# A nanobody against a BetI-type repressor domain

## The starting design

The target was a BetI-type transcriptional repressor C-terminal domain-containing protein from Streptomycetaceae, and the binder was a 120-residue nanobody (VHH). All structures were predicted, and every binding outcome was computed from them rather than measured. Residues are numbered sequentially along each chain, not by an antibody scheme.

Target sequence: MLSRQVPARERLDAFVDLYLPDGHRDPRWTLWLEVWNRSTTADDETRVRQRELELAWHRDLVALLAEGISRGEFRAVDADRFAVRTRALLDGFGTYLVVGLPGIDREQVLGHVGEHLDTSLLPASSI

Starting nanobody: DVQLVESGGGLVQAGGSLGLSCAASGTTSRIPTMGWYRQAPGKQREMVATSTITGNTEYADSAKGRFTISRDNAKNTVYLQMNSLKPEDTAVYYCNYVILGPFGLALEYWGQGTQVTVSS

The predicted pose of the binder on its target:
Amino acid sequence: MLSRQVPARERLDAFVDLYLPDGHRDPRWTLWLEVWNRSTTADDETRVRQRELELAWHRDLVALLAEGISRGEFRAVDADRFAVRTRALLDGFGTYLVVGLPGIDREQVLGHVGEHLDTSLLPASSI
Amino acid sequence: DVQLVESGGGLVQAGGSLGLSCAASGTTSRIPTMGWYRQAPGKQREMVATSTITGNTEYADSAKGRFTISRDNAKNTVYLQMNSLKPEDTAVYYCNYVILGPFGLALEYWGQGTQVTVSS
């Protein structure tokens, strides 16, 4: 991961690249589906701990977005809500990749995510 | 699974320096959040420093300016350089590893701890 002096948009690209599966039958994403399935029978204590861990890393993504906003690199969006939507998008595309959906490859997914980030986060031309 | 091994603890005089390291083994092929926590006798475990997947670092107020977290992703190793040590820094230091997954899932691992003792 590059230093904090690297533009926030590039750091976000690095995050996306690390998040997504390599492709069809990616063994780590297959393992995560098993973890997810087991969580459906987890007791309350386990579910509370899992949420604590999720909130911590979610805040890390929110902090990256907020830094980009404060530096004027991103327009002023609700960083928390944007992070939720972005993670859902990545989960959806990641699922398409790992199941091998015809007509969808990793380069196309990166293109779709990149376009969404550009149109949603980058400042409009000033008037 | 993932196993964490801390090293570098010991006894040091106030004002001195000490470097901690923590190596992870097992299935850690993607970049986790890594961190250092400490627990002094009779106190709750507290965050000292964290290094996240996005490149962010965070320090407890008591550590800012004196401690530096760094990581070597190729070796799955996290380091804590501790300078200008004070007796208040005496604690068991724990390495923490959080592997993030899709669907809001995470896996967390802790090391066994390494003792740091700062004499006056």
């Amino acid at each position: 991961m590059l230093s904090r002096q690297v533009p926030a948009r590039e750091r976000l690209d690095a995050f996306v690249d690390l998040y997504l599966p390599d492709g069809h039958r990616d063994p780590r994403w297959t393992l995560w589906l098993e973890v997810w399935n087991r969580s459906t029978t987890a007791d309350d204590e386990t579910r509370v701990r899992q949420r604590e861990l999720e909130l911590a890393w979610h805040r890390d993504l929110v902090a990256l977005l907020a830094e980009g906003i404060s530096r004027g690199e991103f327009r002023a969006v609700d960083a928390d809500r944007f992070a939720v939507r972005t993670r859902a998008l990545l989960d959806g595309f990641g699922t398409y990749l790992v199941v091998g959906l015809p007509g969808i490859d990793r380069e196309q997914v990166l293109g779709h995510v990149g376009e969404h980030l550009d149109t949603s986060l980058l400042p409009a031309s000033s008037i | 699974d993932v196993q964490l091994v801390e090293s570098g603890g010991g006894l040091v005089q106030a004002g001195g320096s000490l470097g901690l390291s923590c190596a992870a083994s097992g299935t850690t092929s993607r970049i986790p959040t890594m961190g250092w926590y400490r627990q002094a006798p009779g106190k709750q475990r507290e965050m000292v420093a964290t290094s996240t997947i996005t490149g962010n670092t965070e320090y407890a107020d008591s550590a800012k300016g004196r401690f530096t977290i760094s990581r070597d992703n190729a070796k799955n190793t996290v380091y804590l350089q501790m300078n200008s040590l004070k007796p208040e820094d005496t604690a068991v230091y724990y390495c923490n590893y959080v592997i993030l997954g899709p669907f809001g899932l995470a896996l967390e691992y802790w090391g066994q701890g390494t003792q740091v003792t700062v004499s006056s």

The nanobody sat against a mostly helical surface. Its CDR3 laid Leu100, Pro102, Phe103 and Leu105 among the target's Tyr19, Trp29, Trp32, Trp36 and Trp57, while its Glu108 formed a salt bridge with target Arg49. In CDR2, Thr52, Thr54 and Asn56 hydrogen-bonded to target Asp60. In CDR1, Arg30 paired with target Asp22 and Ile31 touched target Leu18.

## CDR1, CDR2 and the tip of CDR3

Following I53F in CDR2, the nanobody was predicted to bind more strongly, and this variant became the current lead. Ile53 had rested against target Phe15 and Leu18, whereas the phenylalanine reached target Leu2. Binder Pro102 also gained contact with target Asp91. The larger ring may have covered more of this nonpolar patch.

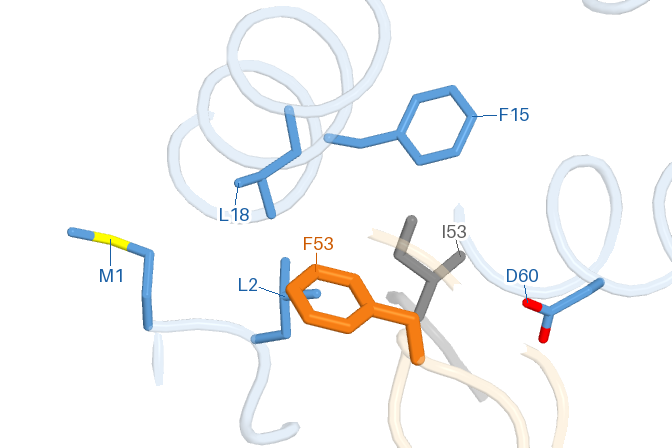
I53F near target Leu2, Phe15 and Leu18, with the old side chain in gray, the new one in orange and target residues in blue. The close-ups each come from a single predicted structure, whose polar contacts are dashed; a bond that most other predictions lack is treated as absent in the text.

Predicted binding after P32F, N56S and F103L improved, and all three were carried forward. In CDR1, Pro32 had made no lasting contact, but Phe32 met target Phe15, Trp57 and Asp60. Ser56 kept the hydrogen bond to target Asp60. At the CDR3 tip, Leu103 gave up target Leu33 but kept Trp36 and the backbone hydrogen bond to Asp91. The new aromatic contacts were a plausible source of the gain, though no mutation was isolated.

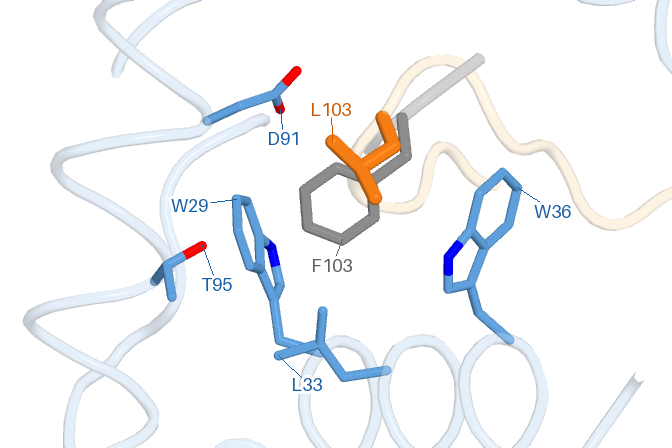
F103L beside target Leu33, Trp36 and Asp91.

With T54I and G101P, computed affinity fell sharply relative to the current lead, and no reliable binding mode emerged. Thr54 had hydrogen-bonded to target Asp60, and the Gly101 backbone to target Tyr19. Isoleucine lacks the hydroxyl, and proline restricts the backbone and removes its NH, so either could have been responsible.

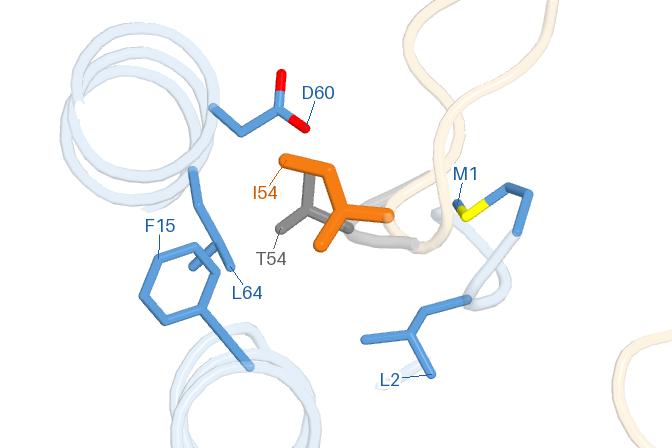
T54I near target Phe15, Asp60 and Leu64.

Following S29F and T33R in CDR1, the model predicted stronger binding, and the variant became the current lead. Neither original residue had held a steady contact. Phe29 now lay against target Pro27 and Arg28, and Arg33 formed a salt bridge with target Asp60, which lost its hydrogen bond to binder Thr52. A ring on a proline and a positive charge beside a carboxylate are both favorable pairings, so either may have helped.

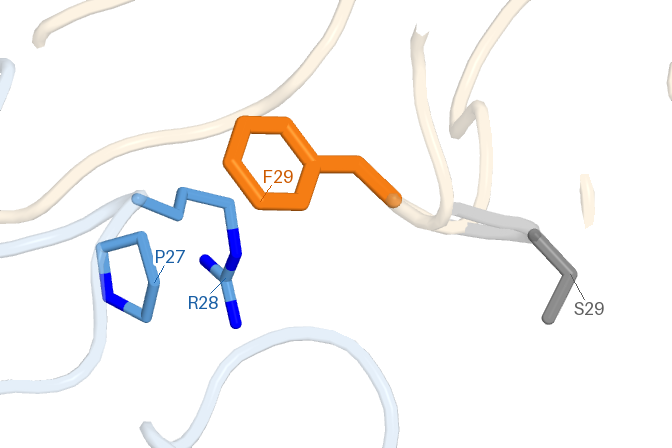
S29F beside target Pro27 and Arg28, with the old binder laid onto the new pose.

## CDR3 and the aromatic surface

Modelled binding after F32Y, L100K and L103R was greatly reduced, and the complex could not be placed with confidence. Phe32 and Leu100 had both touched target Phe15 and Trp57, and Leu103 had lain against target Asp91. Arginine might seem a good partner for that aspartate, but the variant introduced two charges and a hydroxyl into largely nonpolar surroundings, probably at a cost in desolvation.

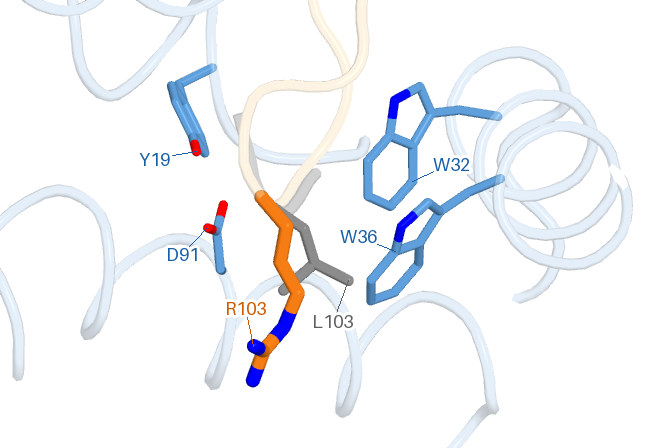
L103R near target Tyr19, Trp32, Trp36 and Asp91.

Predicted affinity following L100D, L103F and G104R dropped far below that of the current lead, and the pose shifted. Asp100 formed a salt bridge with target Arg28 but lost the leucine's contacts with target Phe15 and Tyr19. Phe103 moved from target Asp91 to Leu31 and Val35. Arg104 lay along target Arg28, Trp29 and Trp32, without the glycine's backbone bond to Trp57. The new contacts apparently did not compensate for the displaced loop.

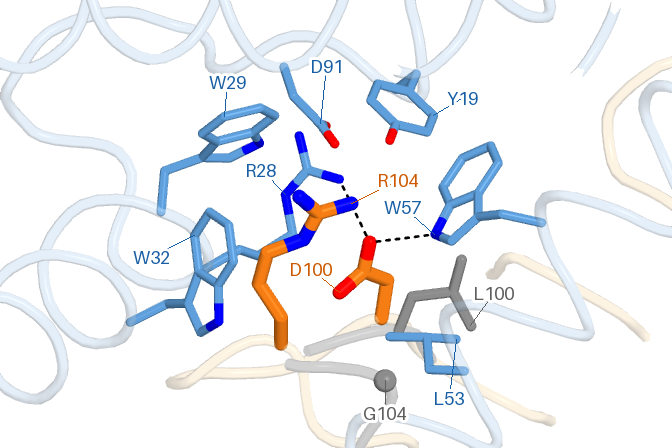
L100D and G104R near target Arg28, Trp32 and Trp57, with the old binder laid onto the new pose.

Following T54P, L100V and G101S, the nanobody was expected to bind much more weakly, and its placement was uncertain. The Thr54 backbone had bonded to target Arg11, Leu100 had spanned target Phe15, Tyr19 and Trp57, and Gly101 had bonded to target Tyr19. Valine's shorter reach or altered backbone preferences in either loop could explain the loss.

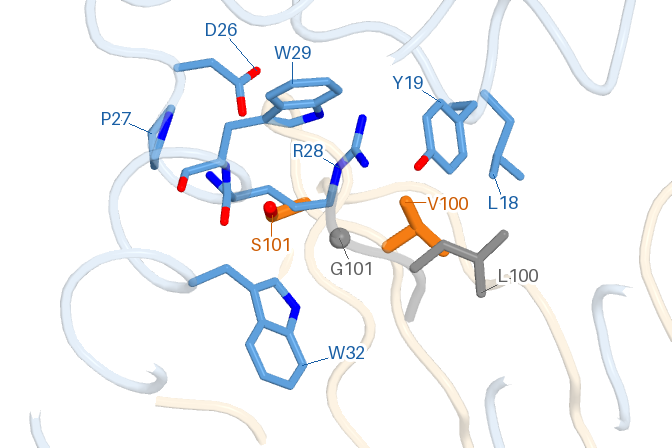
L100V and G101S near target Leu18, Tyr19 and Arg28, with the variant laid onto the earlier design's pose.

## CDR1 rings and the flanks of CDR3

Computed binding after F29S and F32P, which restored two starting residues, was much poorer. Ser29 left target Pro27 and Arg28 uncovered. Pro32 only grazed target Trp57, where the ring had also reached Phe15, Leu18 and Asp60. At least one of the two phenylalanines therefore seemed important.

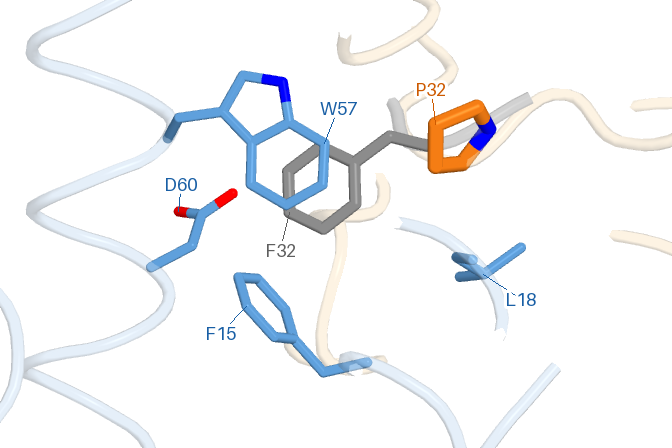
F32P near target Phe15, Leu18, Trp57 and Asp60.

With A106Y alone, predicted affinity decreased steeply, leaving no dependable pose. Ala106 had sat against target Leu53 with its backbone bonded to target Gln50. This close approach to the helix probably left little room for a large ring.

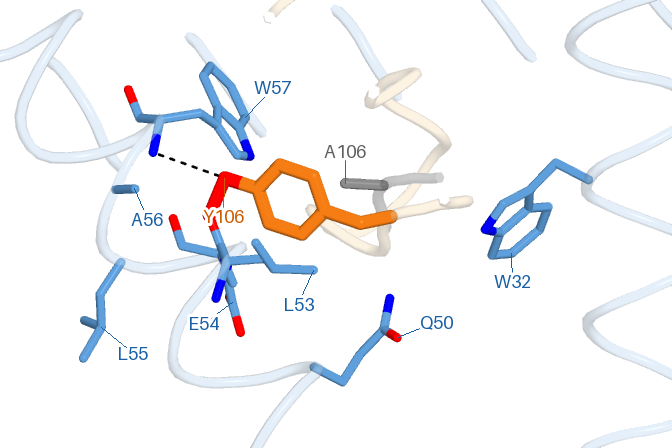
A106Y near target Gln50, Leu53 and Trp57.

Following F29Y and G104A, modelled binding was far weaker. Tyr29 kept the contacts with target Pro27 and Arg28. Ala104 touched target Glu54 but lost the glycine's backbone bond to target Trp57, and neighboring binder Leu103 lost its bond to target Tyr19. This suggested that even a methyl group disturbed the CDR3 turn.

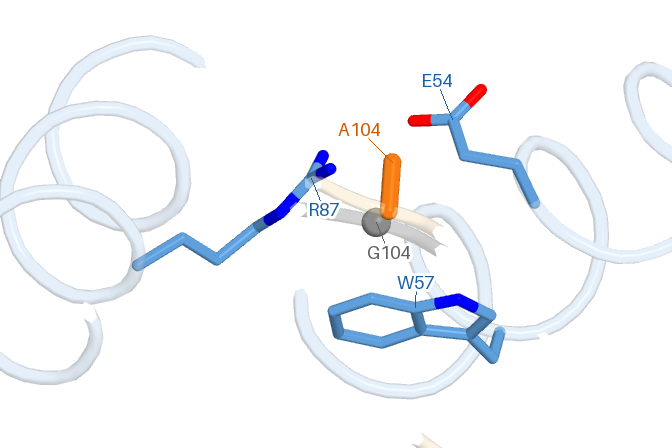
G104A near target Glu54, Trp57 and Arg87.

Predicted binding after F32V alone was greatly reduced. Valine merely brushed target Leu18 and Trp57 and missed Phe15 and Asp60. Binder Phe53 shifted toward those two residues, apparently without making up the loss. Being hydrophobic was thus not enough at position 32, which seemed to need the ring's size and shape.

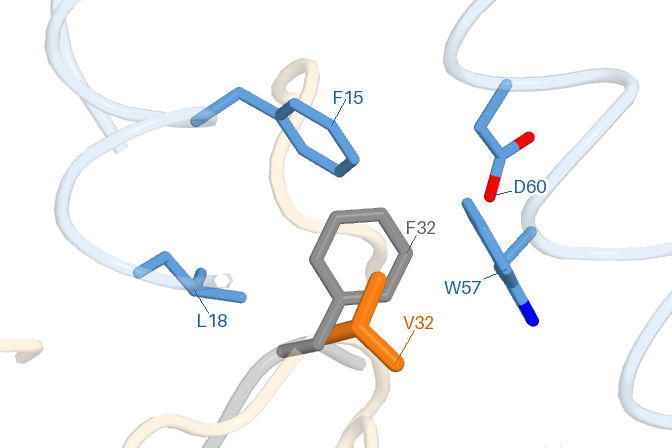
F32V near target Phe15, Leu18, Trp57 and Asp60.

Following L107K and E108L, computed affinity fell far below that of the current lead, with no trustworthy arrangement of the complex. Leu107 had touched target Leu31 and Trp32, and Glu108 had paired with target Arg49. The variant put a charge at a nonpolar contact and removed a salt bridge partner, and either could have hurt.

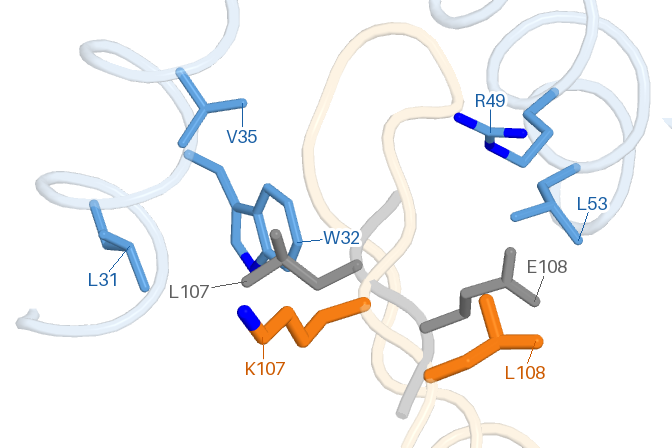
L107K and E108L near target Leu31, Trp32 and Arg49.

With L100F and L107P, the nanobody was predicted to bind much more weakly. Phe100 kept the leucine's contacts and added target Leu18, while Pro107 retained target Trp32 but lost Leu31. In CDR1, Phe29 came away from target Pro27 and Arg28. Crowding by the new ring or strain from the proline may have outweighed the added contact.

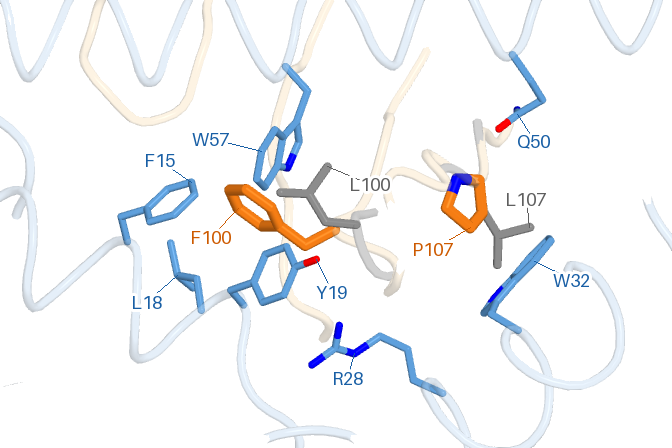
L100F and L107P near target Phe15, Leu18, Trp32 and Trp57.

Modelled binding after F53V and A106F was sharply reduced. Val53 kept target Leu18 but lost Ala14. Phe106 retained the alanine's contacts and added target Glu54 and Trp57, yet binder Phe29 left target Pro27 and Arg28, and binder Phe32 left target Phe15. The result fitted a preference for bulk at position 53 and a small residue at 106, without separating the two.

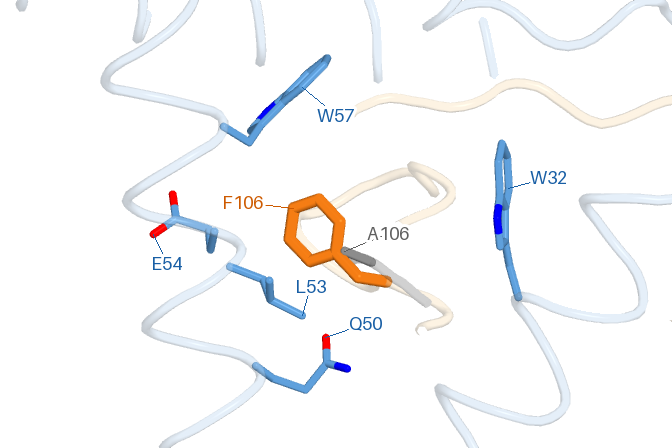
A106F near target Gln50, Leu53, Glu54 and Trp57.

## Around target Asp60 and Arg28

Predicted affinity following F29Y and T52V was roughly maintained, and the current lead was kept. Tyr29 stayed against target Arg28, though not Pro27, and Val52 touched target Asp60 as the similarly shaped threonine had. The Thr52 hydroxyl thus appeared dispensable. Tolerance of Tyr29 here also pointed to G104A as the likelier cause of the earlier loss.

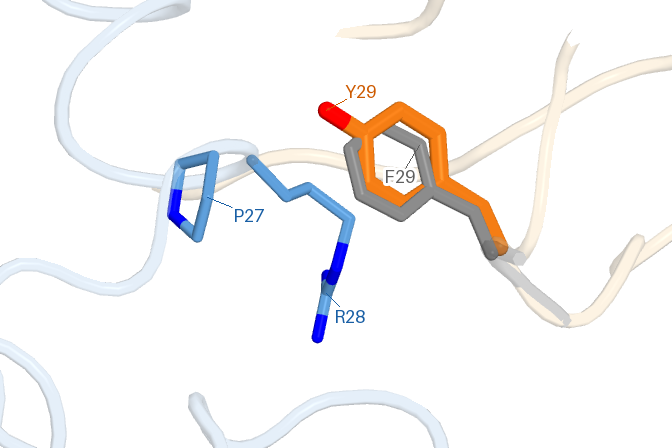
F29Y beside target Pro27 and Arg28.

Following T52E, the nanobody was expected to bind far more weakly. Glutamate replaced a neutral contact with a negative charge next to target Asp60, and binder Phe32 lost its contact with that aspartate. Repulsion between the carboxylates was the likely reason.

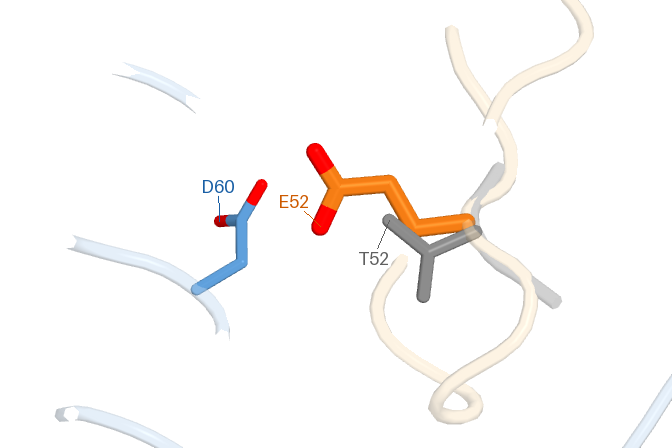
T52E beside target Asp60.

Computed binding after I31F, I99L and L107V improved, and the variant became the current lead. Ile31 had only skimmed target Leu18, and Phe31 made no persistent contact. Leu99 lay against target Arg28 as isoleucine had, while Val107 gave up target Leu31 and Trp32. These contacts did not explain the gain.

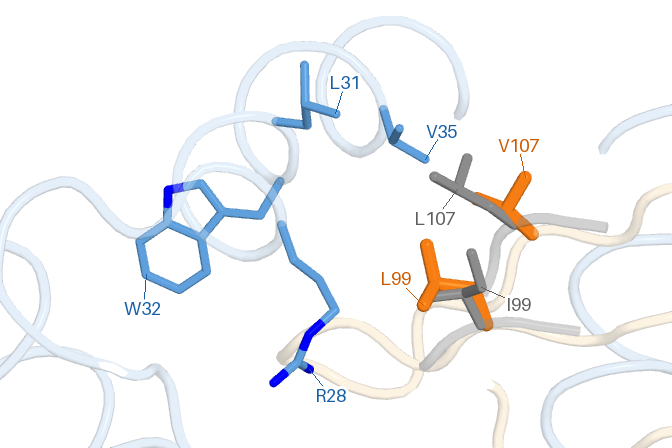
I99L and L107V near target Arg28, Leu31 and Trp32.

## The resulting interface

The best design overall carried S29F, I31F, P32F, T33R, I53F, N56S, I99L, F103L and L107V. It had a confidently modelled interface and was predicted to bind far better than the starting nanobody.

Final nanobody: DVQLVESGGGLVQAGGSLGLSCAASGTTFRFFRMGWYRQAPGKQREMVATSTFTGSTEYADSAKGRFTISRDNAKNTVYLQMNSLKPEDTAVYYCNYVLLGPLGLAVEYWGQGTQVTVSS

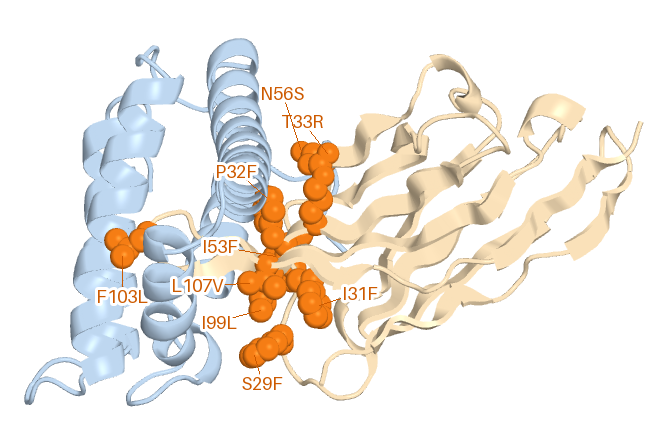
The whole final complex, with the target in pale blue, the binder in pale orange and side chains that differ from the start as orange spheres.

The predictions favored large aromatic side chains at binder positions 32 and 53, covering target Ala14, Phe15, Leu18 and Trp57. Single mutations supported both choices. With less direct evidence, they favored a ring at 29 against target Pro27 and Arg28, arginine at 33 opposite target Asp60, and Glu108 opposite target Arg49. Position 52 accepted a small neutral residue, and Thr54 remained in every lead.

In CDR3, the predictions favored leucines at 100 and 103 among the target's aromatics, glycines at 101 and 104 with backbone bonds to target Tyr19 and Trp57, and a small alanine at 106. The clearest things to avoid were a negative charge beside target Asp60, a small side chain at 32 and a bulky one at 106. New charges or prolines in CDR3 also accompanied large predicted losses, though always alongside other mutations.